Q: The target is a Streptomyces carrier domain-containing protein, or one domain of it: MTFVPELEAPPMTVAEMTEVWTSAFGTAHLGAHDDFFDCGGHSLTAARISQQIEVLTGVRLPALAVFDNPTPAGLTQVVNRTLQHTAGRS

The starting minibinder has 87 residues: SDDEEVSVLLAMARQLVEESGSEDAREAFDRVRDLFRDNLGDPEVNEEILDGLRDILDVLDKDEGFKEKRKTVRRLKRFIRGLKRRR

A model of the two together, with the target as the first chain:
């Protein structure tokens, strides 16, 4: 039985996700709970976020996931849950 | 570009249609997808595509078996409405 090292060093932090969003919007500071739509996000913004997540983590999220979870904090939870369940997904 | 944005919207709608399991929504989606593919770059056709996507999303919004995705469907409908109002 292995200890739970993934809780000690999760694949993606909220701070890292917030930077992904800041880069995708190309604008000023974004917070971890800022809403995608209130920040002026559109479909291409969501696609850029999804693509950068795949580059950083290997998780292939559809751009729709940003619409489902429209804050950096919420989307981080989805990414980390996906990484936790990679072997069991089908 | 407008074609890239419409392409991403089509991908989002496709996923919602697949998750819904609605055959009628799938058939409507296939017609809209084919219209986009066959008329790439035509602004008037892109407007018809947005209208078609809104109609599909209206059907999904009323589907009692799909209400767990109601917020997402409504977010996408609101986004499409904002695009059309810019004309």
């Amino acid at each position: 039985m292995t200890f739970v090292p993934e809780l000690e060093a999760p694949p993606m932090t909220v701070a890292e996700m917030t930077e992904v969003w800041t880069s995708a919007f190309g604008t000023a500071h974004l917070g971890a709970h800022d809403d995608f739509f209130d920040c002026g996000g559109h479909s291409l913004t969501a696609a850029r976020i999804s693509q950068q997540i795949e580059v950083l983590t290997g998780v292939r999220l559809p751009a729709l996931a940003v619409f489902d979870n429209p804050t950096p904090a919420g989307l981080t939870q989805v990414v980390n849950r996906t990484l936790q369940h990679t072997a069991g997904r089908s | 570009s407008d074609d890239e944005e419409v392409s991403v919207l089509l991908a989002m709608a496709r996923q919602l249609v697949e998750e819904s399991g609605s055959e009628d929504a799938r058939e409507a989606f296939d017609r809209v997808r084919d219209l986009f593919r066959d008329n790439l770059g035509d602004p008037e056709v892109n407007e018809e595509i947005l209208d078609g996507l809104r109609d599909i999303l209206d059907v999904l919004d009323k589907d009692e078996g799909f209400k767990e995705k109601r917020k997402t469907v409504r977010r996408l409908k609101r986004f499409i409405r904002g695009l059309k109002r810019r004309r």

Where do they meet?

A: Binder helices 1 and 4 cover a largely helical target patch, with nonpolar Ala63, Leu64 and Phe67 flanked by His42, Ser43 and Asp68. All structures and verdicts here come from computation, not measurement. Each variant alters the binder and is compared with the best design so far, the incumbent.

Q: What do Ser1Asp, Glu5Asn and Arg75Val do together?

A: Ser1 grazes target Leu44, and Glu5 makes a backbone hydrogen bond to target Ser43. Arg75 contacts target Phe37 and Pro70 and hydrogen-bonds to Phe67's backbone. The variant underperforms in silico, with no reliable pose. Lost hydrogen bonding may contribute, but no replacement is isolated.

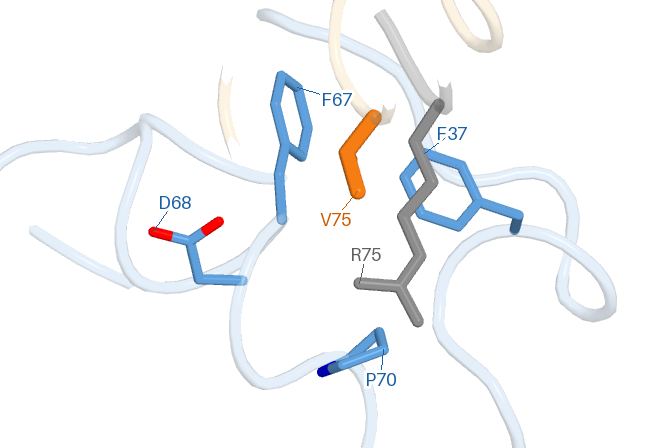
Arg75Val near target Phe37, Phe67, Asp68 and Pro70, with the old side chain gray, the new orange and target residues blue. Throughout, dashed lines are the polar contacts of just the one model drawn; the text counts only contacts that most of the models share.

Q: And Met12Glu, Lys69Tyr and Arg78Val?

A: Met12 nestles against target Ser43, Ala63, Leu64 and Phe67, Lys69 forms a salt bridge with target Asp68, and Arg78 has no lasting contact. The combination is predicted to be deleterious. No dependable pose emerges, though burying a charge and removing the bridge could both hurt.

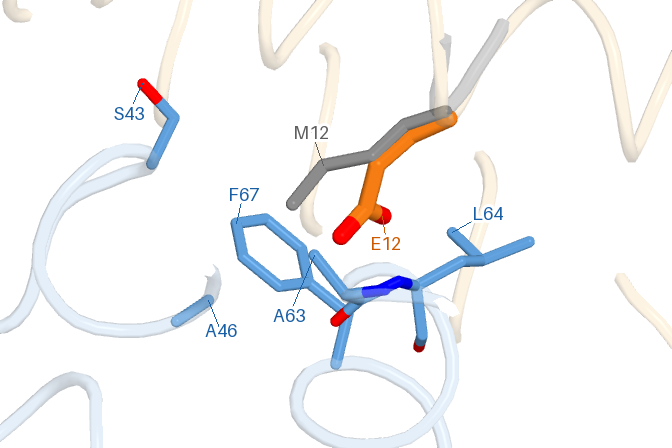
Met12Glu overlaid on the earlier pose, near target Ala63, Leu64 and Phe67.

Q: What about Leu9Lys, Met12Ala and Lys69Arg?

A: Leu9 rests against target Ser43, Met12 covers the nonpolar patch, and Lys69 pairs with target Asp68. This variant is predicted to bind worse, and its placement is uncertain. Lost hydrophobic surface on helix 1 is one possible cause.

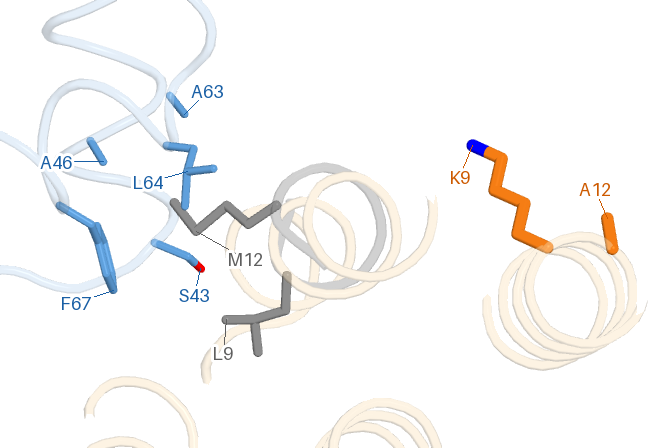
Met12Ala and Leu9Lys overlaid on the earlier pose, near target Ser43, Leu64 and Phe67.

Q: How does Phe79Ser fare?

A: Phe79, in helix 4, leans on target His42. The replacement is predicted to be highly beneficial and gives a new incumbent. Ser79 contacts target Phe67, while binder Glu5 exchanges its backbone hydrogen bond to target Ser43 for a side-chain one. The bulky ring may have hindered close seating.

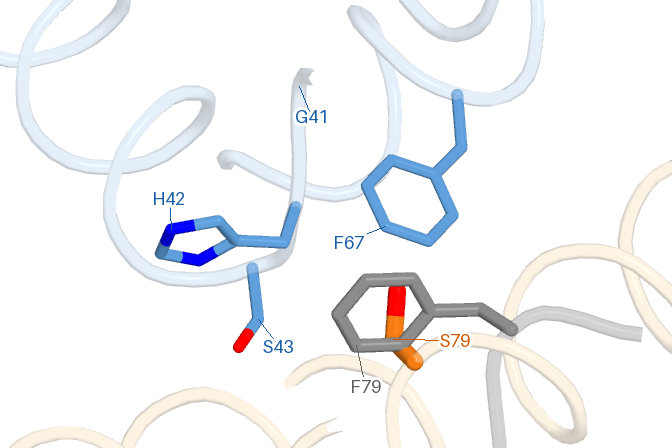
Phe79Ser with target His42, Ser43 and Phe67.

Q: And Met12Val?

A: Met12 reaches from helix 1 to target Ser43, Ala63, Leu64 and Phe67. Valine is predicted to weaken binding. It keeps the nonpolar contacts but misses Ser43, perhaps because it is shorter. Binder Glu5 reverts to its backbone hydrogen bond, and binder Thr72 shifts from target Leu64 to Phe67.

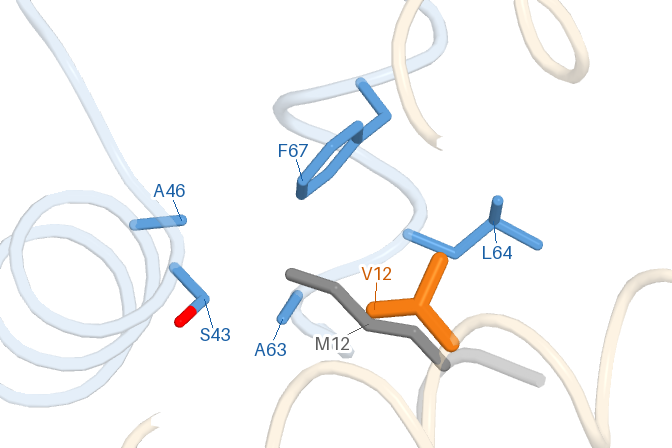
Met12Val with target Ser43, Ala63, Leu64 and Phe67.

Q: What does Leu76Gln do?

A: Leu76, in helix 4, lies against target Phe67. The variant underperforms badly in silico and cannot be placed reliably. A polar amide probably makes a poor partner for that aromatic ring.

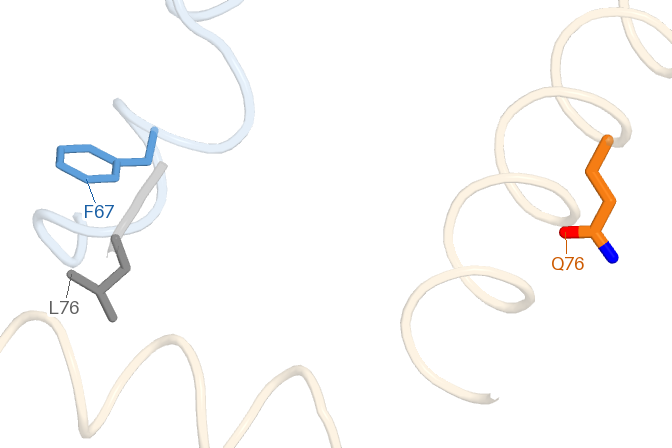
Leu76Gln overlaid on the earlier pose, beside target Phe67.

Q: What about Gln15Val, Arg75Leu and Arg78Leu?

A: Gln15 contacts target Pro62 and Leu64. Arg75 lies against target Phe37 and Phe67, bonding to the latter's backbone, and Arg78 brushes Phe37. Predicted binding is much worse. Val15 keeps only Leu64, Leu75 touches both rings without the hydrogen bond, and Leu78 makes no stable contact. Binder Lys69 also loses its salt bridge, and Leu76 its contact with target Phe67. The lost polar links may matter, but the replacements cannot be separated.

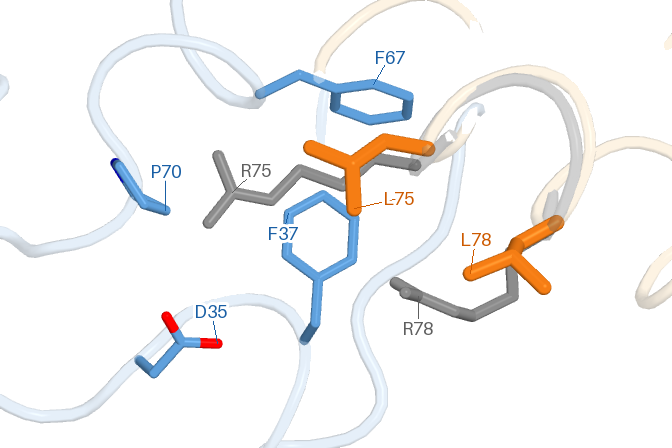
Arg75Leu and Arg78Leu with target Phe37 and Phe67.

Q: And Arg75Thr, Arg78Met and Arg86Lys?

A: Arg75 bonds to target Phe67's backbone, while Arg78 and Arg86 skim target Phe37 and His42, respectively. The set is predicted to be strongly deleterious and yields no trustworthy pose. Threonine's short reach at 75 is a plausible contributor.

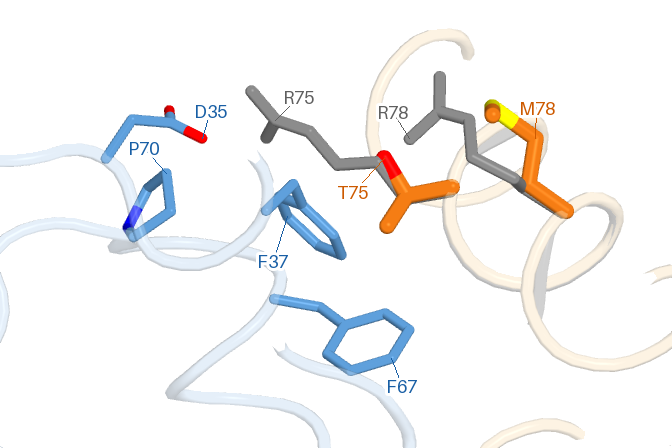
Arg75Thr and Arg78Met overlaid on the earlier pose, near target Phe37 and Phe67.

Q: What happens with Lys69Arg alone?

A: Lys69, in helix 4, pairs with target Asp68. The variant greatly outperforms the incumbent in silico and takes its place. Arg69 keeps the same salt bridge, so the contacts do not explain the gain, though guanidinium may engage the carboxylate with better geometry. Its earlier companions, Leu9Lys and Met12Ala, may have masked this benefit.

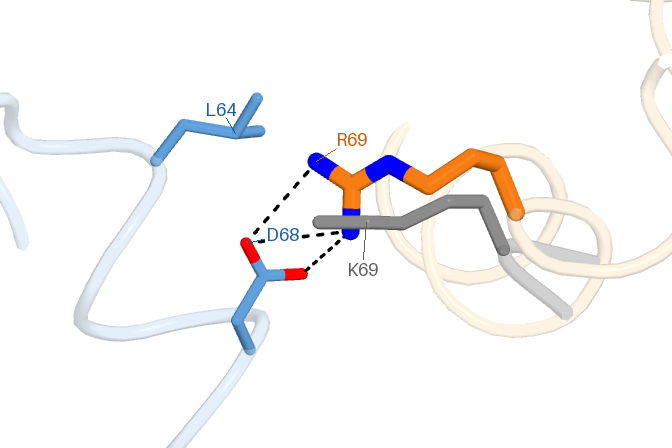
Lys69Arg with target Leu64 and Asp68.

Q: How about Arg75Trp?

A: Arg75 contacts target Phe37 and Phe67 and supplies the hydrogen bond to Phe67's backbone. Tryptophan is predicted to weaken binding greatly. It touches both rings and adds target Gly41 and His42, but loses that bond. Binder Glu4 and Gln15 gain polar contacts, while Thr72 loses its hydrogen bond to target Asp68 and Met12 leaves target Ala63. The added contacts apparently cannot compensate.

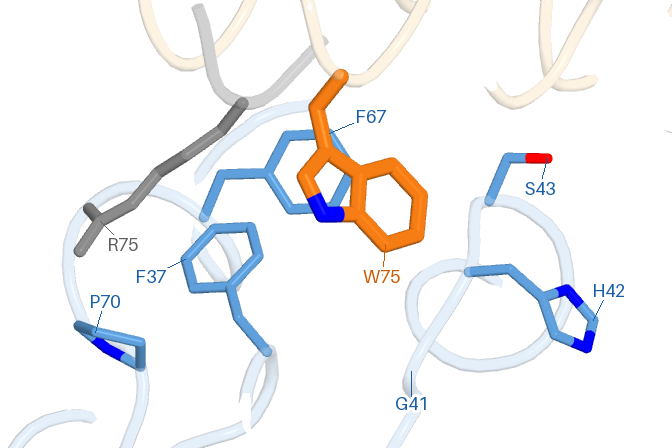
Arg75Trp with target Phe37, Gly41, His42 and Phe67.

Q: And Arg78Asn?

A: Arg78 only brushes target Phe37. The replacement is predicted to be neutral, so the incumbent stays. Asn78 has no persistent contact, suggesting that light touch contributes little.

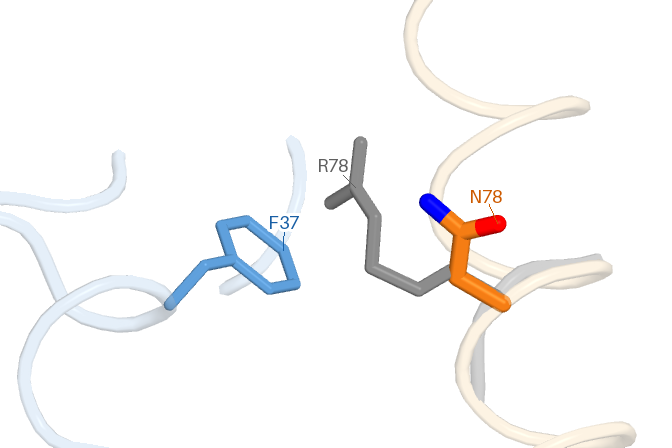
Arg78Asn with target Phe37.

Q: What does Asp61Glu do?

A: Asp61, in helix 3, has no stable target partner. The variant performs about the same in silico and is not kept. Glutamate preserves the charge and likewise stays out of contact.

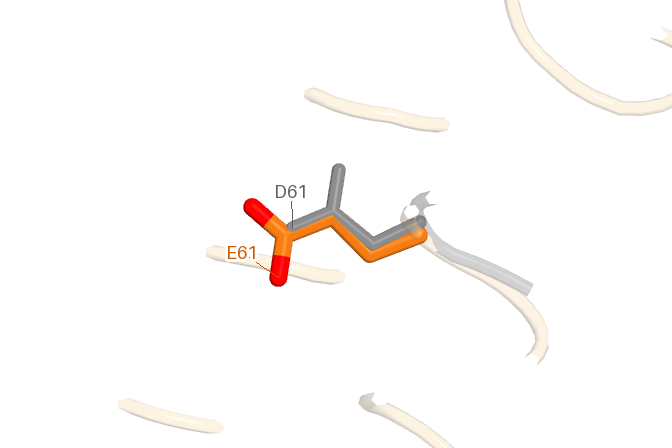
Asp61Glu, with no target residue close enough to draw.

Q: What about Met12Asp, Arg69Asn and Arg78Leu?

A: Met12 covers the nonpolar patch, Arg69 pairs with target Asp68, and Arg78 grazes target Phe37. This variant is predicted to bind far worse, with no reliable placement. A buried carboxylate and a missing salt bridge are both plausible causes.

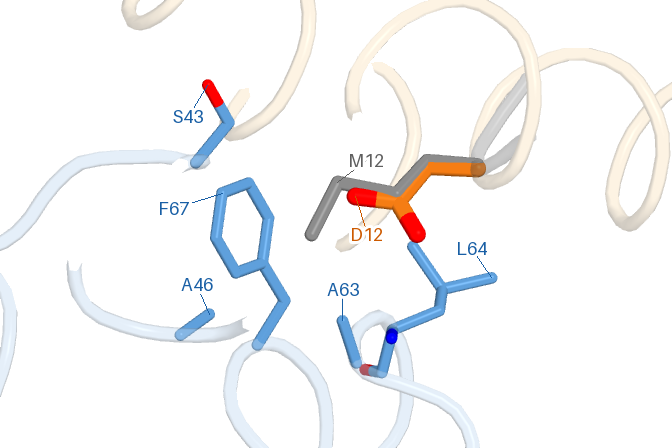
Met12Asp overlaid on the earlier pose, near target Ala63, Leu64 and Phe67.

Q: And Thr72Lys?

A: Thr72, in helix 4, touches target Leu64 and hydrogen-bonds to target Asp68. Lysine is predicted to be highly deleterious, leaving the pose unresolved. Despite the nearby negative charge, it is probably too long for this spot.

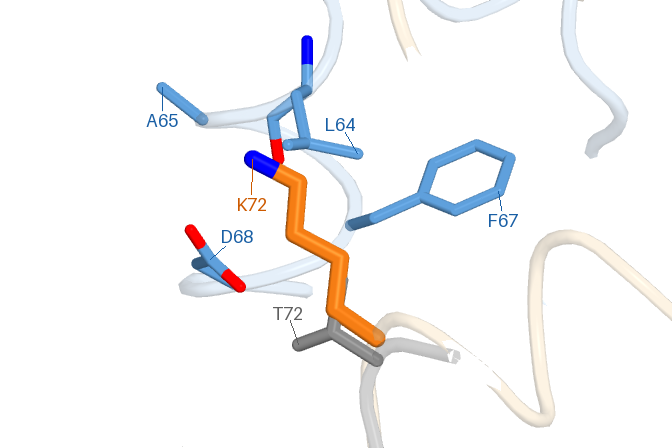
Thr72Lys overlaid on the earlier pose, near target Leu64 and Asp68.

Q: How does Arg86Leu fare?

A: In the incumbent, Arg86 rests against target His42 from the end of helix 4. The variant underperforms in silico. Leu86 makes no lasting contact, and binder Leu76 loses target Phe67, so arginine may help seat the helix.

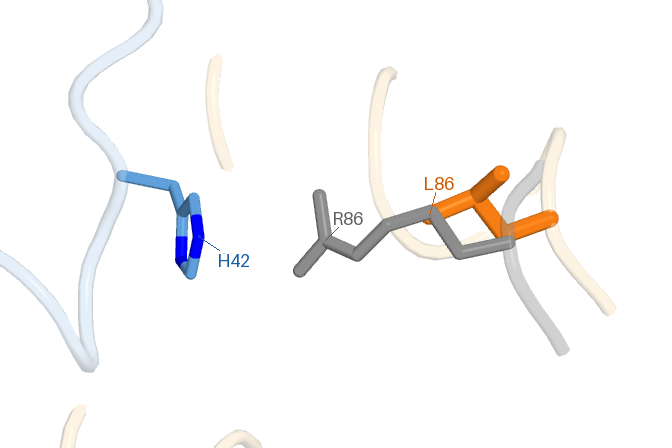
Arg86Leu with target His42.

Q: And the binder's Arg37Glu?

A: Arg37, in helix 2, has no regular contact with the target. The charge reversal is predicted to be neutral and is not carried forward. Glu37 finds no target partner either, which probably explains the indifference.

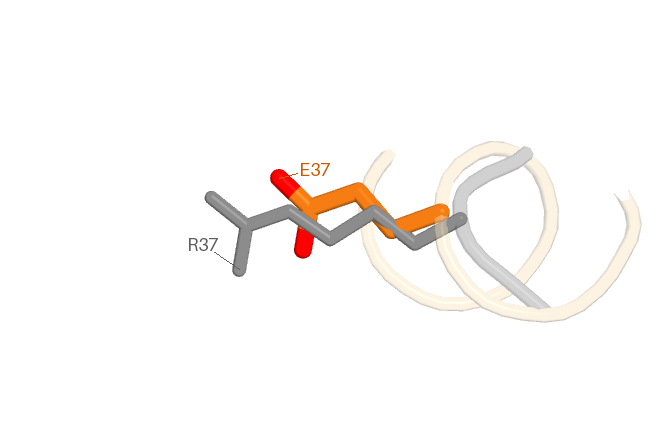
Arg37Glu, with no target residue close enough to draw.

Q: What about Ile49Val, Leu76Val and Arg78Asn?

A: Ile49, in helix 3, lacks a stable target contact, Leu76 meets target Phe67, and Arg78 skims target Phe37. The combination is predicted to strengthen binding and becomes the incumbent. Val76 retains Phe67, while Val49 and Asn78 stay out of contact. Arg78Asn alone is predicted to be neutral, which points toward the valines, but neither is isolated and the contacts leave the gain unexplained.

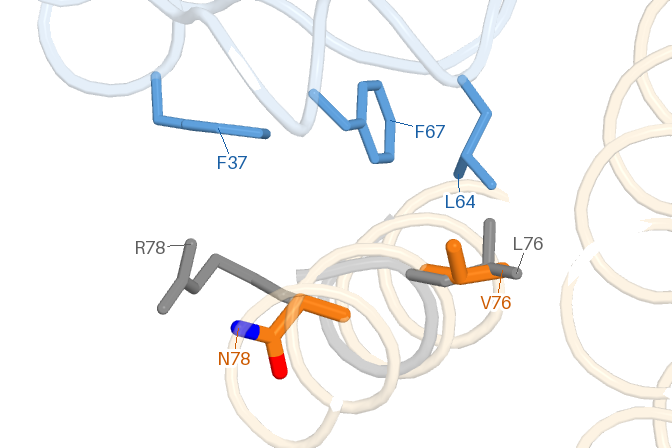
Leu76Val and Arg78Asn with target Phe37, Leu64 and Phe67.

Q: Which design ranks highest overall?

A: That incumbent, carrying Ile49Val, Lys69Arg, Leu76Val, Arg78Asn and Phe79Ser, is predicted to bind far better than the start, with a confidently modelled interface: SDDEEVSVLLAMARQLVEESGSEDAREAFDRVRDLFRDNLGDPEVNEEVLDGLRDILDVLDKDEGFKERRKTVRRVKNSIRGLKRRR

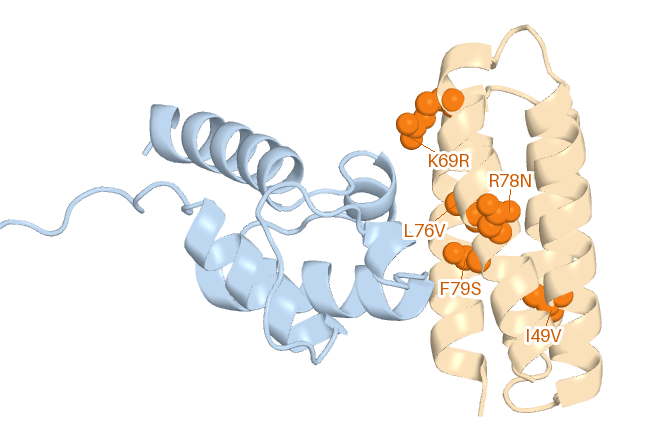
The final complex, with the target pale blue, the binder pale orange and side chains differing from the start as orange spheres.

Q: What does this target want from a binder?

A: The predictions favor a nonpolar center edged with well-placed polar contacts. On helix 1, long, hydrophobic Met12 spans target Ser43, Ala63, Leu64 and Phe67, flanked by binder Val8, Leu9, Gln15 and Leu16. Glu4 pairs with target Arg48, and Glu5 hydrogen-bonds to target His42 and Ser43.

On helix 4, they favor Arg69 and compact Thr72 for target Asp68, and Arg75 for target Phe37 and Phe67's backbone. Aliphatic Val76 or Leu76 and small Ser79 suit target Phe67, while Arg86 suits target His42. Binder positions 37, 61 and 78 tolerate the single replacements tried.

The predictions argue against shortening or charging position 12, giving up arginine at 75, or placing lysine at 72, glutamine at 76, phenylalanine at 79 or leucine at 86.